# Mutating a minibinder against an Enterobacterales response regulator

The target was a response regulator from Enterobacterales, possibly a single domain of it.

Target sequence: MNLNSGLLWMRKKFLIDEKVIFDSNKMILANNNKIIKISESESNLLLAFYQGIYKKEDIINFVWKNRAGCVSESSYYKLINQIRNNFTLIGLNADDIVTRPRIGISLTVTLEPIVTEETTPYESSKRVREYKGSTTKNNF

Starting binder sequence: NEKKRIAKAIKKILRKLRRKKDLTEKEHRLYKKSLFFLNVYRLSGDDDFFDGGMEYFREFLRELEETAAAQ

Computed backbone of the complex, before any changes:
Amino acid sequence: MNLNSGLLWMRKKFLIDEKVIFDSNKMILANNNKIIKISESESNLLLAFYQGIYKKEDIINFVWKNRAGCVSESSYYKLINQIRNNFTLIGLNADDIVTRPRIGISLTVTLEPIVTEETTPYESSKRVREYKGSTTKNNF
Amino acid sequence: NEKKRIAKAIKKILRKLRRKKDLTEKEHRLYKKSLFFLNVYRLSGDDDFFDGGMEYFREFLRELEETAAAQ
């Protein structure tokens, strides 16, 4: 919740489905082979998913903030189509973003912050000792 | 720059170690994460990914050492 809490938020980097980097500050998606630029609205949509926001009205308020009252239905669905297209382009699946009829949308793959601070940078990008075998979905 | 040369050398070492052996599942994950972060470093120039890739590389070497000691 607190945007200034922890160094993790200040770095604003996430791992999607354990294979794609999302950098919310630079507004990019990256895989092993390429980087693509996404819009500010797309970046905000991914941040909304990270915060557990899934209802259409709440997504619109989060993504467009004080301009939410001016957002048309078509702008909302255009945003969804844009991020789905970029998911496909970067090697994710458009279907990872699932429409929930009459409710909103949600992300069905992991979106986890890349932990870069717990102690000094030399000792970890971290939680490396937190291997819970192959079941953990927190990055690493 | 120096970090780019180091990243390139480490990726070469990672690939050599990958070819030589039967990695455990954990070793394989660390290998892939290290390589991934170093590739993103090369594409982006963002030092955070160099640092993360180096950390995964150190963990990979540690895991290899622990596996060897257990045998």
């Amino acid at each position: 919740m607190n945007l200034n809490s922890g160094l993790l938020w200040m770095r604003k980097k996430f791992l999607i489905d354990e294979k794609v980097i999302f950098d919310s500050n630079k507004m990019i998606l990256a895989n092993n082979n390429k980087i693509i630029k996404i819009s500010e609205s797309e970046s905000n949509l991914l941040l909304a998913f990270y915060q557990g926001i899934y209802k259409k009205e709440d997504i619109i308020n989060f993504v467009w903030k004080n301009r939410a009252g001016c957002v048309s239905e078509s702008s909302y669905y255009k945003l969804i189509n844009q991020i789905r297209n970029n998911f496909t382009l970067i090697g994710l699946n458009a279907d990872d973003i699932v429409t929930r009829p009459r409710i909103g949308i949600s992300l069905t793959v992991t979106l986890e912050p890349i932990v870069t601070e717990e102690t000094t940078p030399y000792e970890s990008s971290k939680r490396v000792r937190e291997y819970k075998g192959s079941t953990t979905k927190n990055n690493f | 720059n120096e970090k780019k040369r180091i990243a390139k050398a480490i990726k070469k070492i990672l690939r050599k170690l990958r070819r030589k052996k039967d990695l455990t599942e954990k070793e394989h994950r660390l290998y892939k994460k290290s390589l991934f972060f170093l590739n993103v470093y090369r594409l982006s120039g963002d030092d955070d990914f160099f640092d993360g890739g180096m950390e995964y590389f150190r963990e990979f070497l540690r895991e290899l050492e622990e596996t060897a000691a257990a045998q």

Every structure and binding outcome here came from a computer model, and none was measured.

## Helix 3 and the target's C-terminal stretch

The first candidate changed G to S at position 52, in the binder's third helix. Carrying this mutation, the binder was predicted to be far weaker than the parent sequence, meaning the best design so far. G52 had made no consistent contact, and the serine only grazed target I114. The binder shifted, bringing its F37 against target I21 and taking its V40 off target A30. The position may have had little room for a side chain, and the glycine stayed.

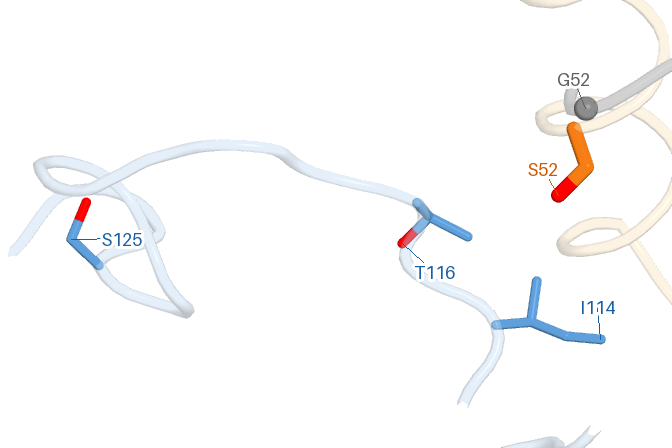
G to S at binder position 52, with the old residue in gray, the new side chain in orange, and target I114, T116 and S125 in blue. These views use one predicted model apiece and draw its polar contacts as dashes; a bond that most other predictions lack is treated as absent in the text.

One turn along the helix came E to A at position 55. The binder bearing it was predicted to engage the target about as tightly as the parent sequence did. The glutamate had lacked a regular partner, whereas the alanine rested against target E117 in a shifted pose. Binder V40 again left target A30, so that loss alone seemed a poor explanation for the previous result. The mutation was not kept.

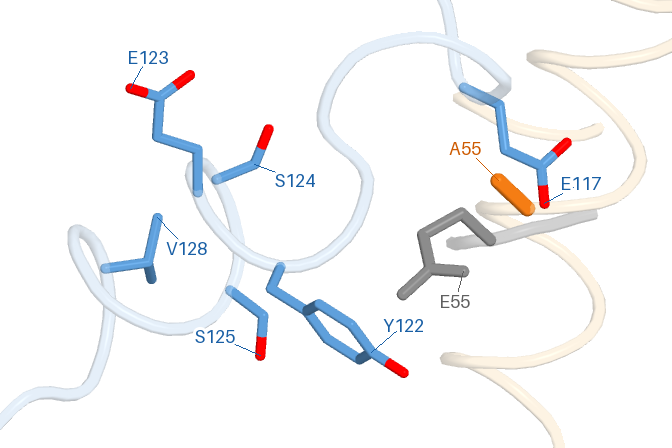
E to A at binder position 55, shown with target E117, Y122 to S125, and V128.

Another turn along was E to W at position 59. Its computed effect on binding was roughly neutral. Tryptophan offers a large surface to bury, but like the glutamate it found no lasting contact with the target. The pose moved, with binder F37 meeting target I21 and binder V40 leaving target A30, and the parent sequence stood.

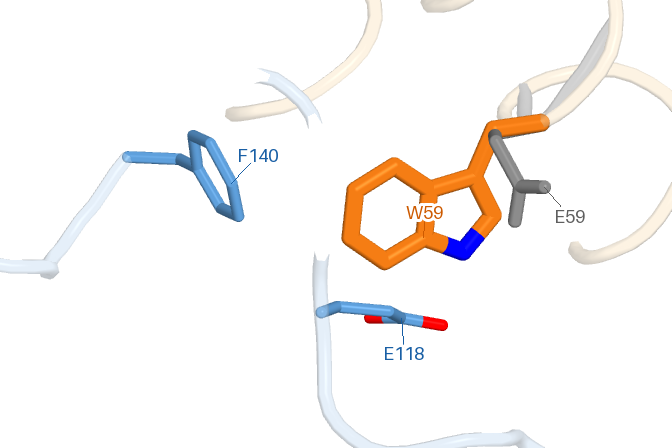
E to W at binder position 59, with the old binder overlaid on the new pose and target E118 and F140 drawn.

## Helix 2 and the target's strands

In the second helix, R to D at position 29 likely left complex formation about the same, according to the model. The binder repositioned, but neither side chain held on to the target. A charge reversal can matter little in a residue without a partner, which may have been the case here. R29 was retained.

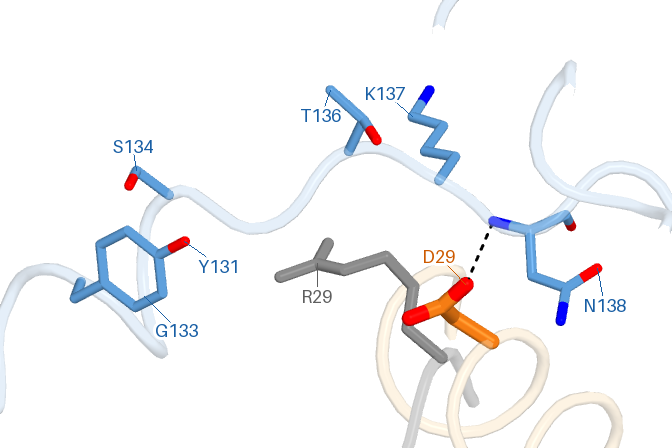
R to D at binder position 29, shown with target Y131, G133, S134 and T136 to N138.

Next came F to L at position 37. With this mutation, the binder was probably much weaker than the parent sequence, by the model's estimate. The phenylalanine had lain against target I114, and the leucine reached both I114 and I21. But the pose changed, and farther along the helix V40 lost target A30 while L43 lost target K34 and I35. Perhaps seating the smaller side chain pulled the rest of the helix out of place. F37 stayed.

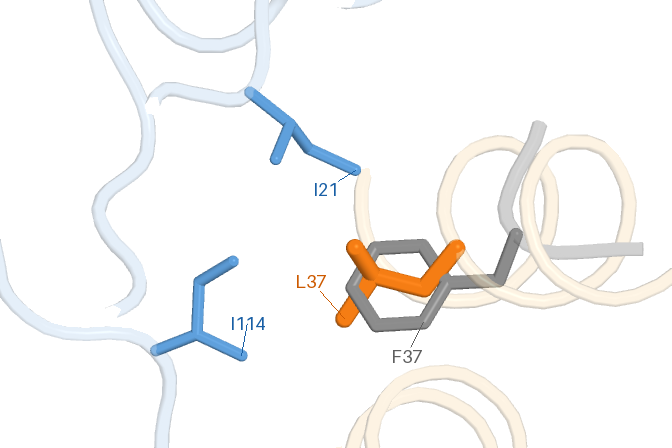
F to L at binder position 37, shown with target I21 and I114.

The candidate bearing N to H at position 39 was predicted to engage the target far less tightly than the parent sequence did. The asparagine had formed a hydrogen bond with N32, in a target loop. With histidine, the binder could not be placed reliably, so there were no new contacts to read. Histidine can form hydrogen bonds too, but its bulkier ring may not have matched the geometry of the small amide. The mutation was dropped.

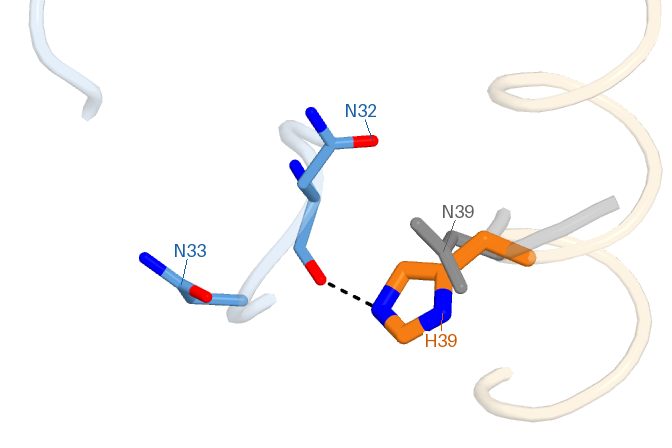
N to H at binder position 39, shown with target N32 and N33.

Then there was F to Y at position 36. Its predicted effect on binding was strongly negative. F36 had nestled among target K19, V20, I21, N31 and N32, whereas the tyrosine variant gave no trustworthy arrangement. Tyrosine adds just a hydroxyl, and one plausible reading was that this patch had no room or no hydrogen-bonding partner for it. The parent sequence was unchanged.

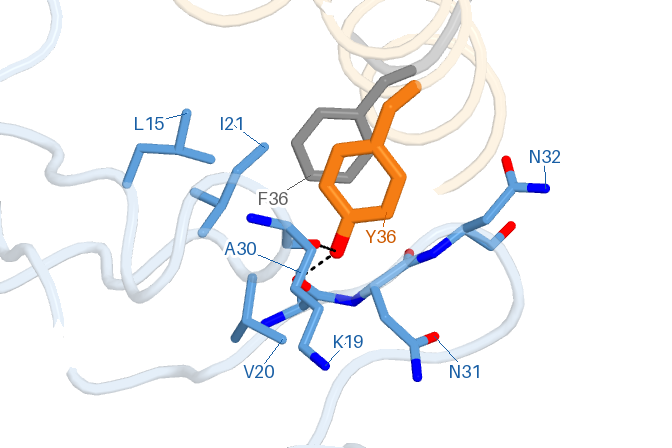
F to Y at binder position 36, shown with target L15, K19 to I21, and A30 to N32.

## Around the binder's loop between helices 2 and 3

Toward the end of helix 2, L to E at position 43 was predicted to disfavor complex formation heavily. The leucine had leaned on target N33, K34 and I35, and with glutamate the binder's placement became uncertain. You might have imagined a salt bridge to K34, but the result suggested that nonpolar packing mattered more along this stretch. The glutamate was not carried forward.

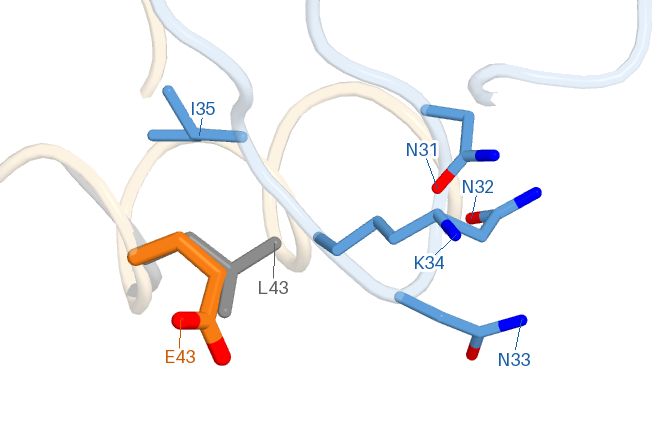
L to E at binder position 43, with the variant overlaid on the earlier design's pose and target N31 to I35 drawn.

In the loop itself, the next mutation was D to F at position 46. Carrying it, the binder was expected to be far weaker than the parent sequence. The aspartate had formed salt bridges with target K13 and K26, although it also sat near the negatively charged target D23. The variant had no dependable pose. Losing the attraction to the lysines presumably outweighed any relief from that repulsion, and D46 remained.

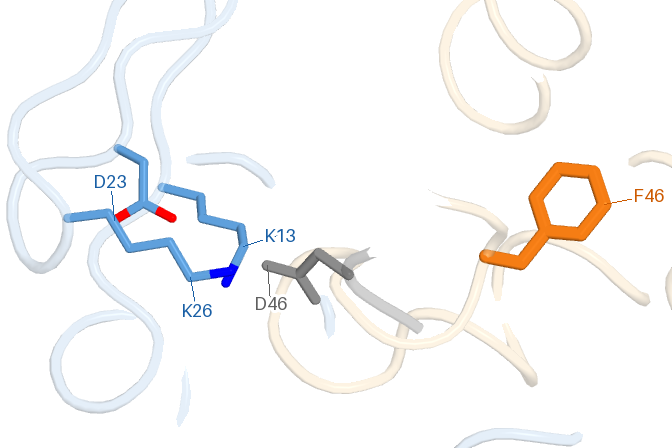
D to F at binder position 46, with the variant overlaid on the earlier design's pose and target K13, D23 and K26 drawn.

Just past the loop, in helix 3, came D to H at position 48. In the model, this binder engaged the target much less tightly than the parent sequence did. D48 had both pressed against target K13 and paired with its charge, while the histidine variant could not be positioned with confidence. Histidine is mostly uncharged at neutral pH, so it probably could not replace that salt bridge. The aspartate was kept.

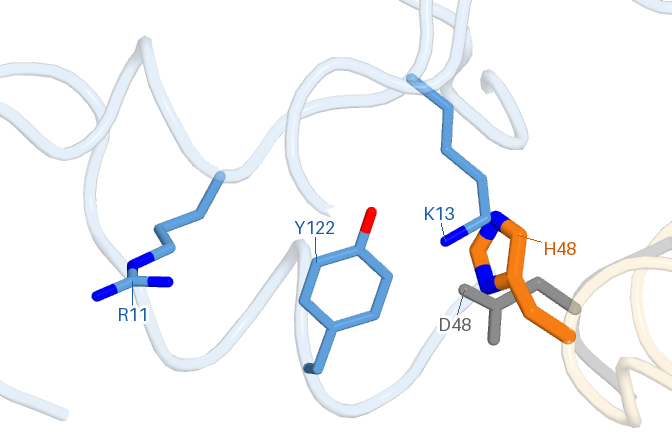
D to H at binder position 48, shown with target R11, K13 and Y122.

Back on helix 2, the computed effect of L to S at position 43 was also strongly negative. The leucine's contacts with target N33, K34 and I35 gave way to a complex too uncertain to interpret. Serine is uncharged, so charge alone could not account for both results at this position. What serine and glutamate both lacked was a sizable hydrophobic surface, the likelier explanation. L43 stayed.

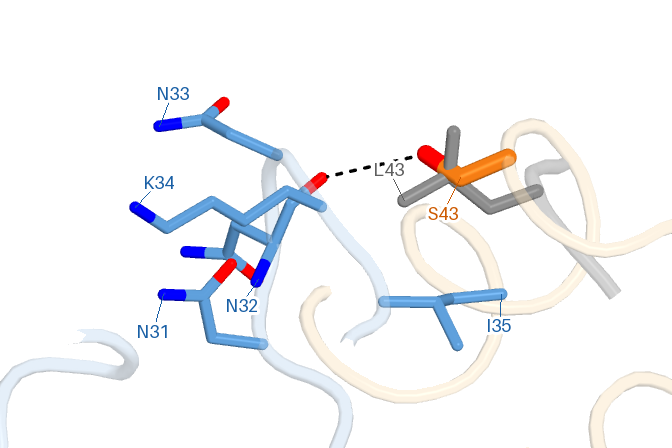
L to S at binder position 43, shown with target N31 to I35.

## Across the faces of helices 2 and 3

The next candidate changed Y to F at position 56, in helix 3. This mutation was predicted to favor complex formation by a large margin. The tyrosine had only brushed target F140, whereas the phenylalanine settled against target W9, I114 and V115 in a shifted pose. Removing the hydroxyl plausibly let the ring enter this hydrophobic patch without burying a polar group.

The changes spread beyond that ring. Binder K26 and R29 both came against target E117, with R29 forming a salt bridge. Meanwhile binder V40 left target I21, and target K13 lost its salt bridge to binder D46 and its packing with binder D48. This candidate became the parent sequence.

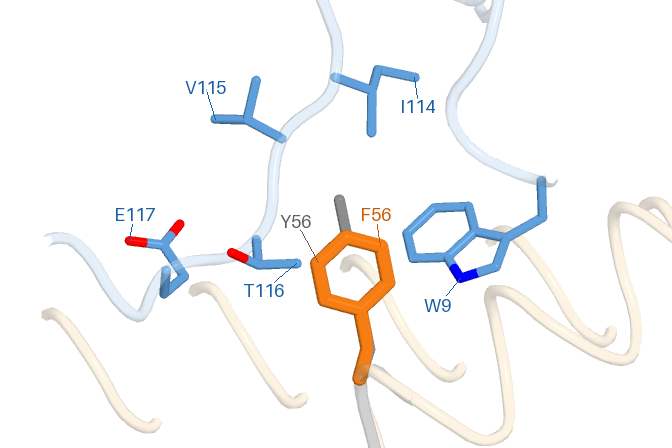
Y to F at binder position 56, with the old binder overlaid on the new pose and target W9 and I114 to E117 drawn.

On that background came L to M at position 43. Carrying it, the binder was predicted to be much the same in strength as the parent sequence. Methionine preserved the leucine's contacts with target N33, K34 and I35 and also reached N32. That fitted the idea that the position needed a sizable hydrophobic side chain, but the added contact brought no clear gain, and leucine was retained.

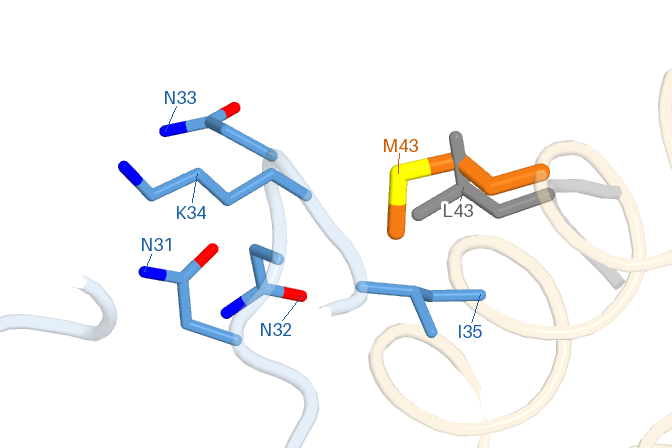
L to M at binder position 43, shown with target N31 to I35.

Then G to S at position 52 returned, now alongside F56. The binder bearing it was modelled as engaging the target far less tightly than the parent sequence did. Here the glycine had lightly touched target W9, and the serine variant yielded no credible placement. Serine had now fared badly in both backgrounds, which suggested a need for close approach or an effect on the binder's own fold, though the contacts did not settle which. G52 stayed again.

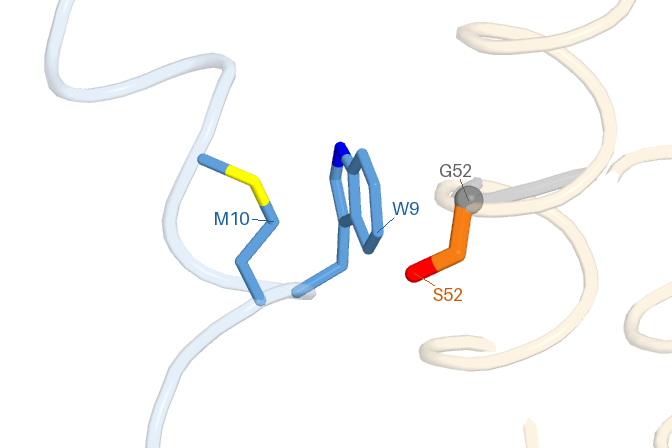
G to S at binder position 52, with the variant overlaid on the earlier design's pose and target W9 and M10 drawn.

For E to H at position 55, the predicted effect on binding was about neutral. In this parent sequence the glutamate lay against target W9, and the histidine did likewise. Binder N39 gained packing with target N32, while packing was lost between binder R29 and target E117, binder F37 and target K13, and binder F56 and target V115. Either side chain seemed able to cover W9, and the mutation was not adopted.

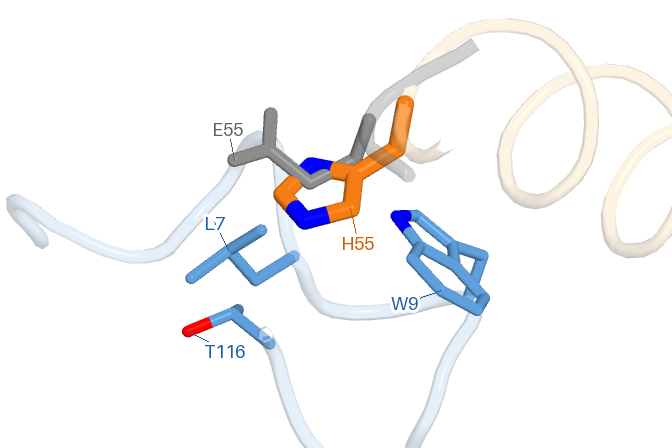
E to H at binder position 55, shown with target L7, W9 and T116.

On helix 2, F to L at position 36 likely favored complex formation, according to the model. In the parent sequence, the ring had contacted target K19, V20, I21, A30, N31 and N32. Leucine kept only I21, N31 and N32, but nearby binder N39 gained packing against N32. At target E117, binder K26 traded packing for a salt bridge, and binder R29 let go altogether.

So a smaller footprint came with better predicted binding. Taken with the earlier tyrosine result, this suggested a snug site that preferred a compact, nonpolar side chain. The leucine was carried forward.

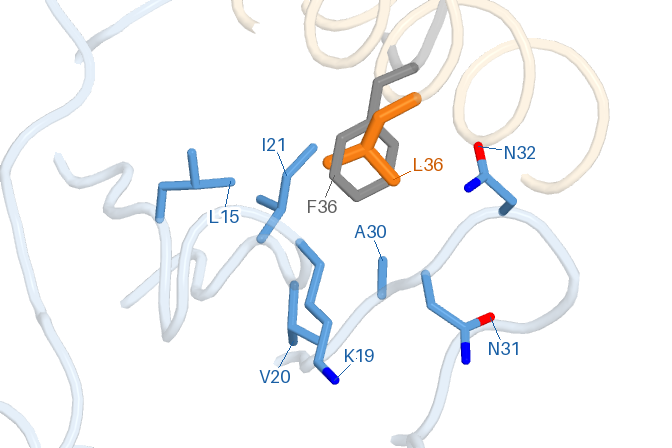
F to L at binder position 36, shown with target L15, K19 to I21, and A30 to N32.

## The whole interface

The best design overall combined Y to F at position 56 with F to L at position 36. It was predicted to bind far better than the starting design, and its interface was modelled with confidence.

Final binder sequence: NEKKRIAKAIKKILRKLRRKKDLTEKEHRLYKKSLLFLNVYRLSGDDDFFDGGMEFFREFLRELEETAAAQ

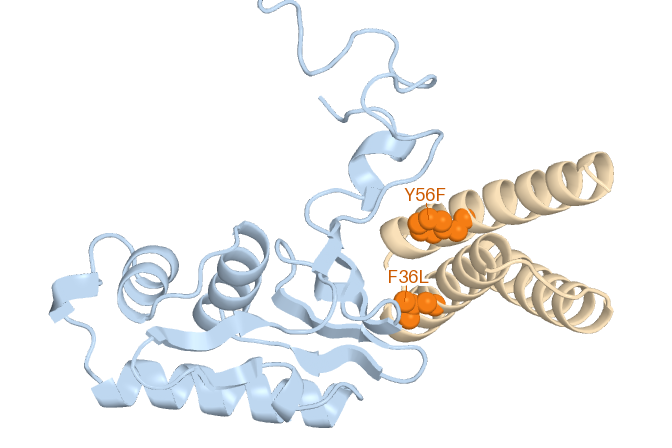
The whole final complex, with the target in pale blue, the binder in pale orange, and the mutated side chains L36 and F56 as orange spheres.

So what did this target want from a binder? The predictions favored a hydrophobic face shared between helices 2 and 3. That meant a compact leucine at position 36 against target I21, N31 and N32, phenylalanines at 37 and 56 against target W9 and I114, and leucine or methionine at 43 along target N33 to I35. Binder V40 and F49 also lay in this face, though neither was mutated.

Around it, the predictions favored asparagine at 39 for its hydrogen bond to target N32, aspartates at 46 and 48 facing the target's K13 and K26 patch, and glycine at 52. Positions 29, 55 and 59 tolerated the mutations tried, although 29 and 59 were tested only before F56 arrived, and binder E59 ended up hydrogen-bonded to target T116 and the backbone of E117.

The predictions argued against a hydroxyl on the ring at 36 or 56, leucine at 37, histidine at 39, a polar or charged residue at 43, serine at 52, and giving up the negative charge at 46 or 48.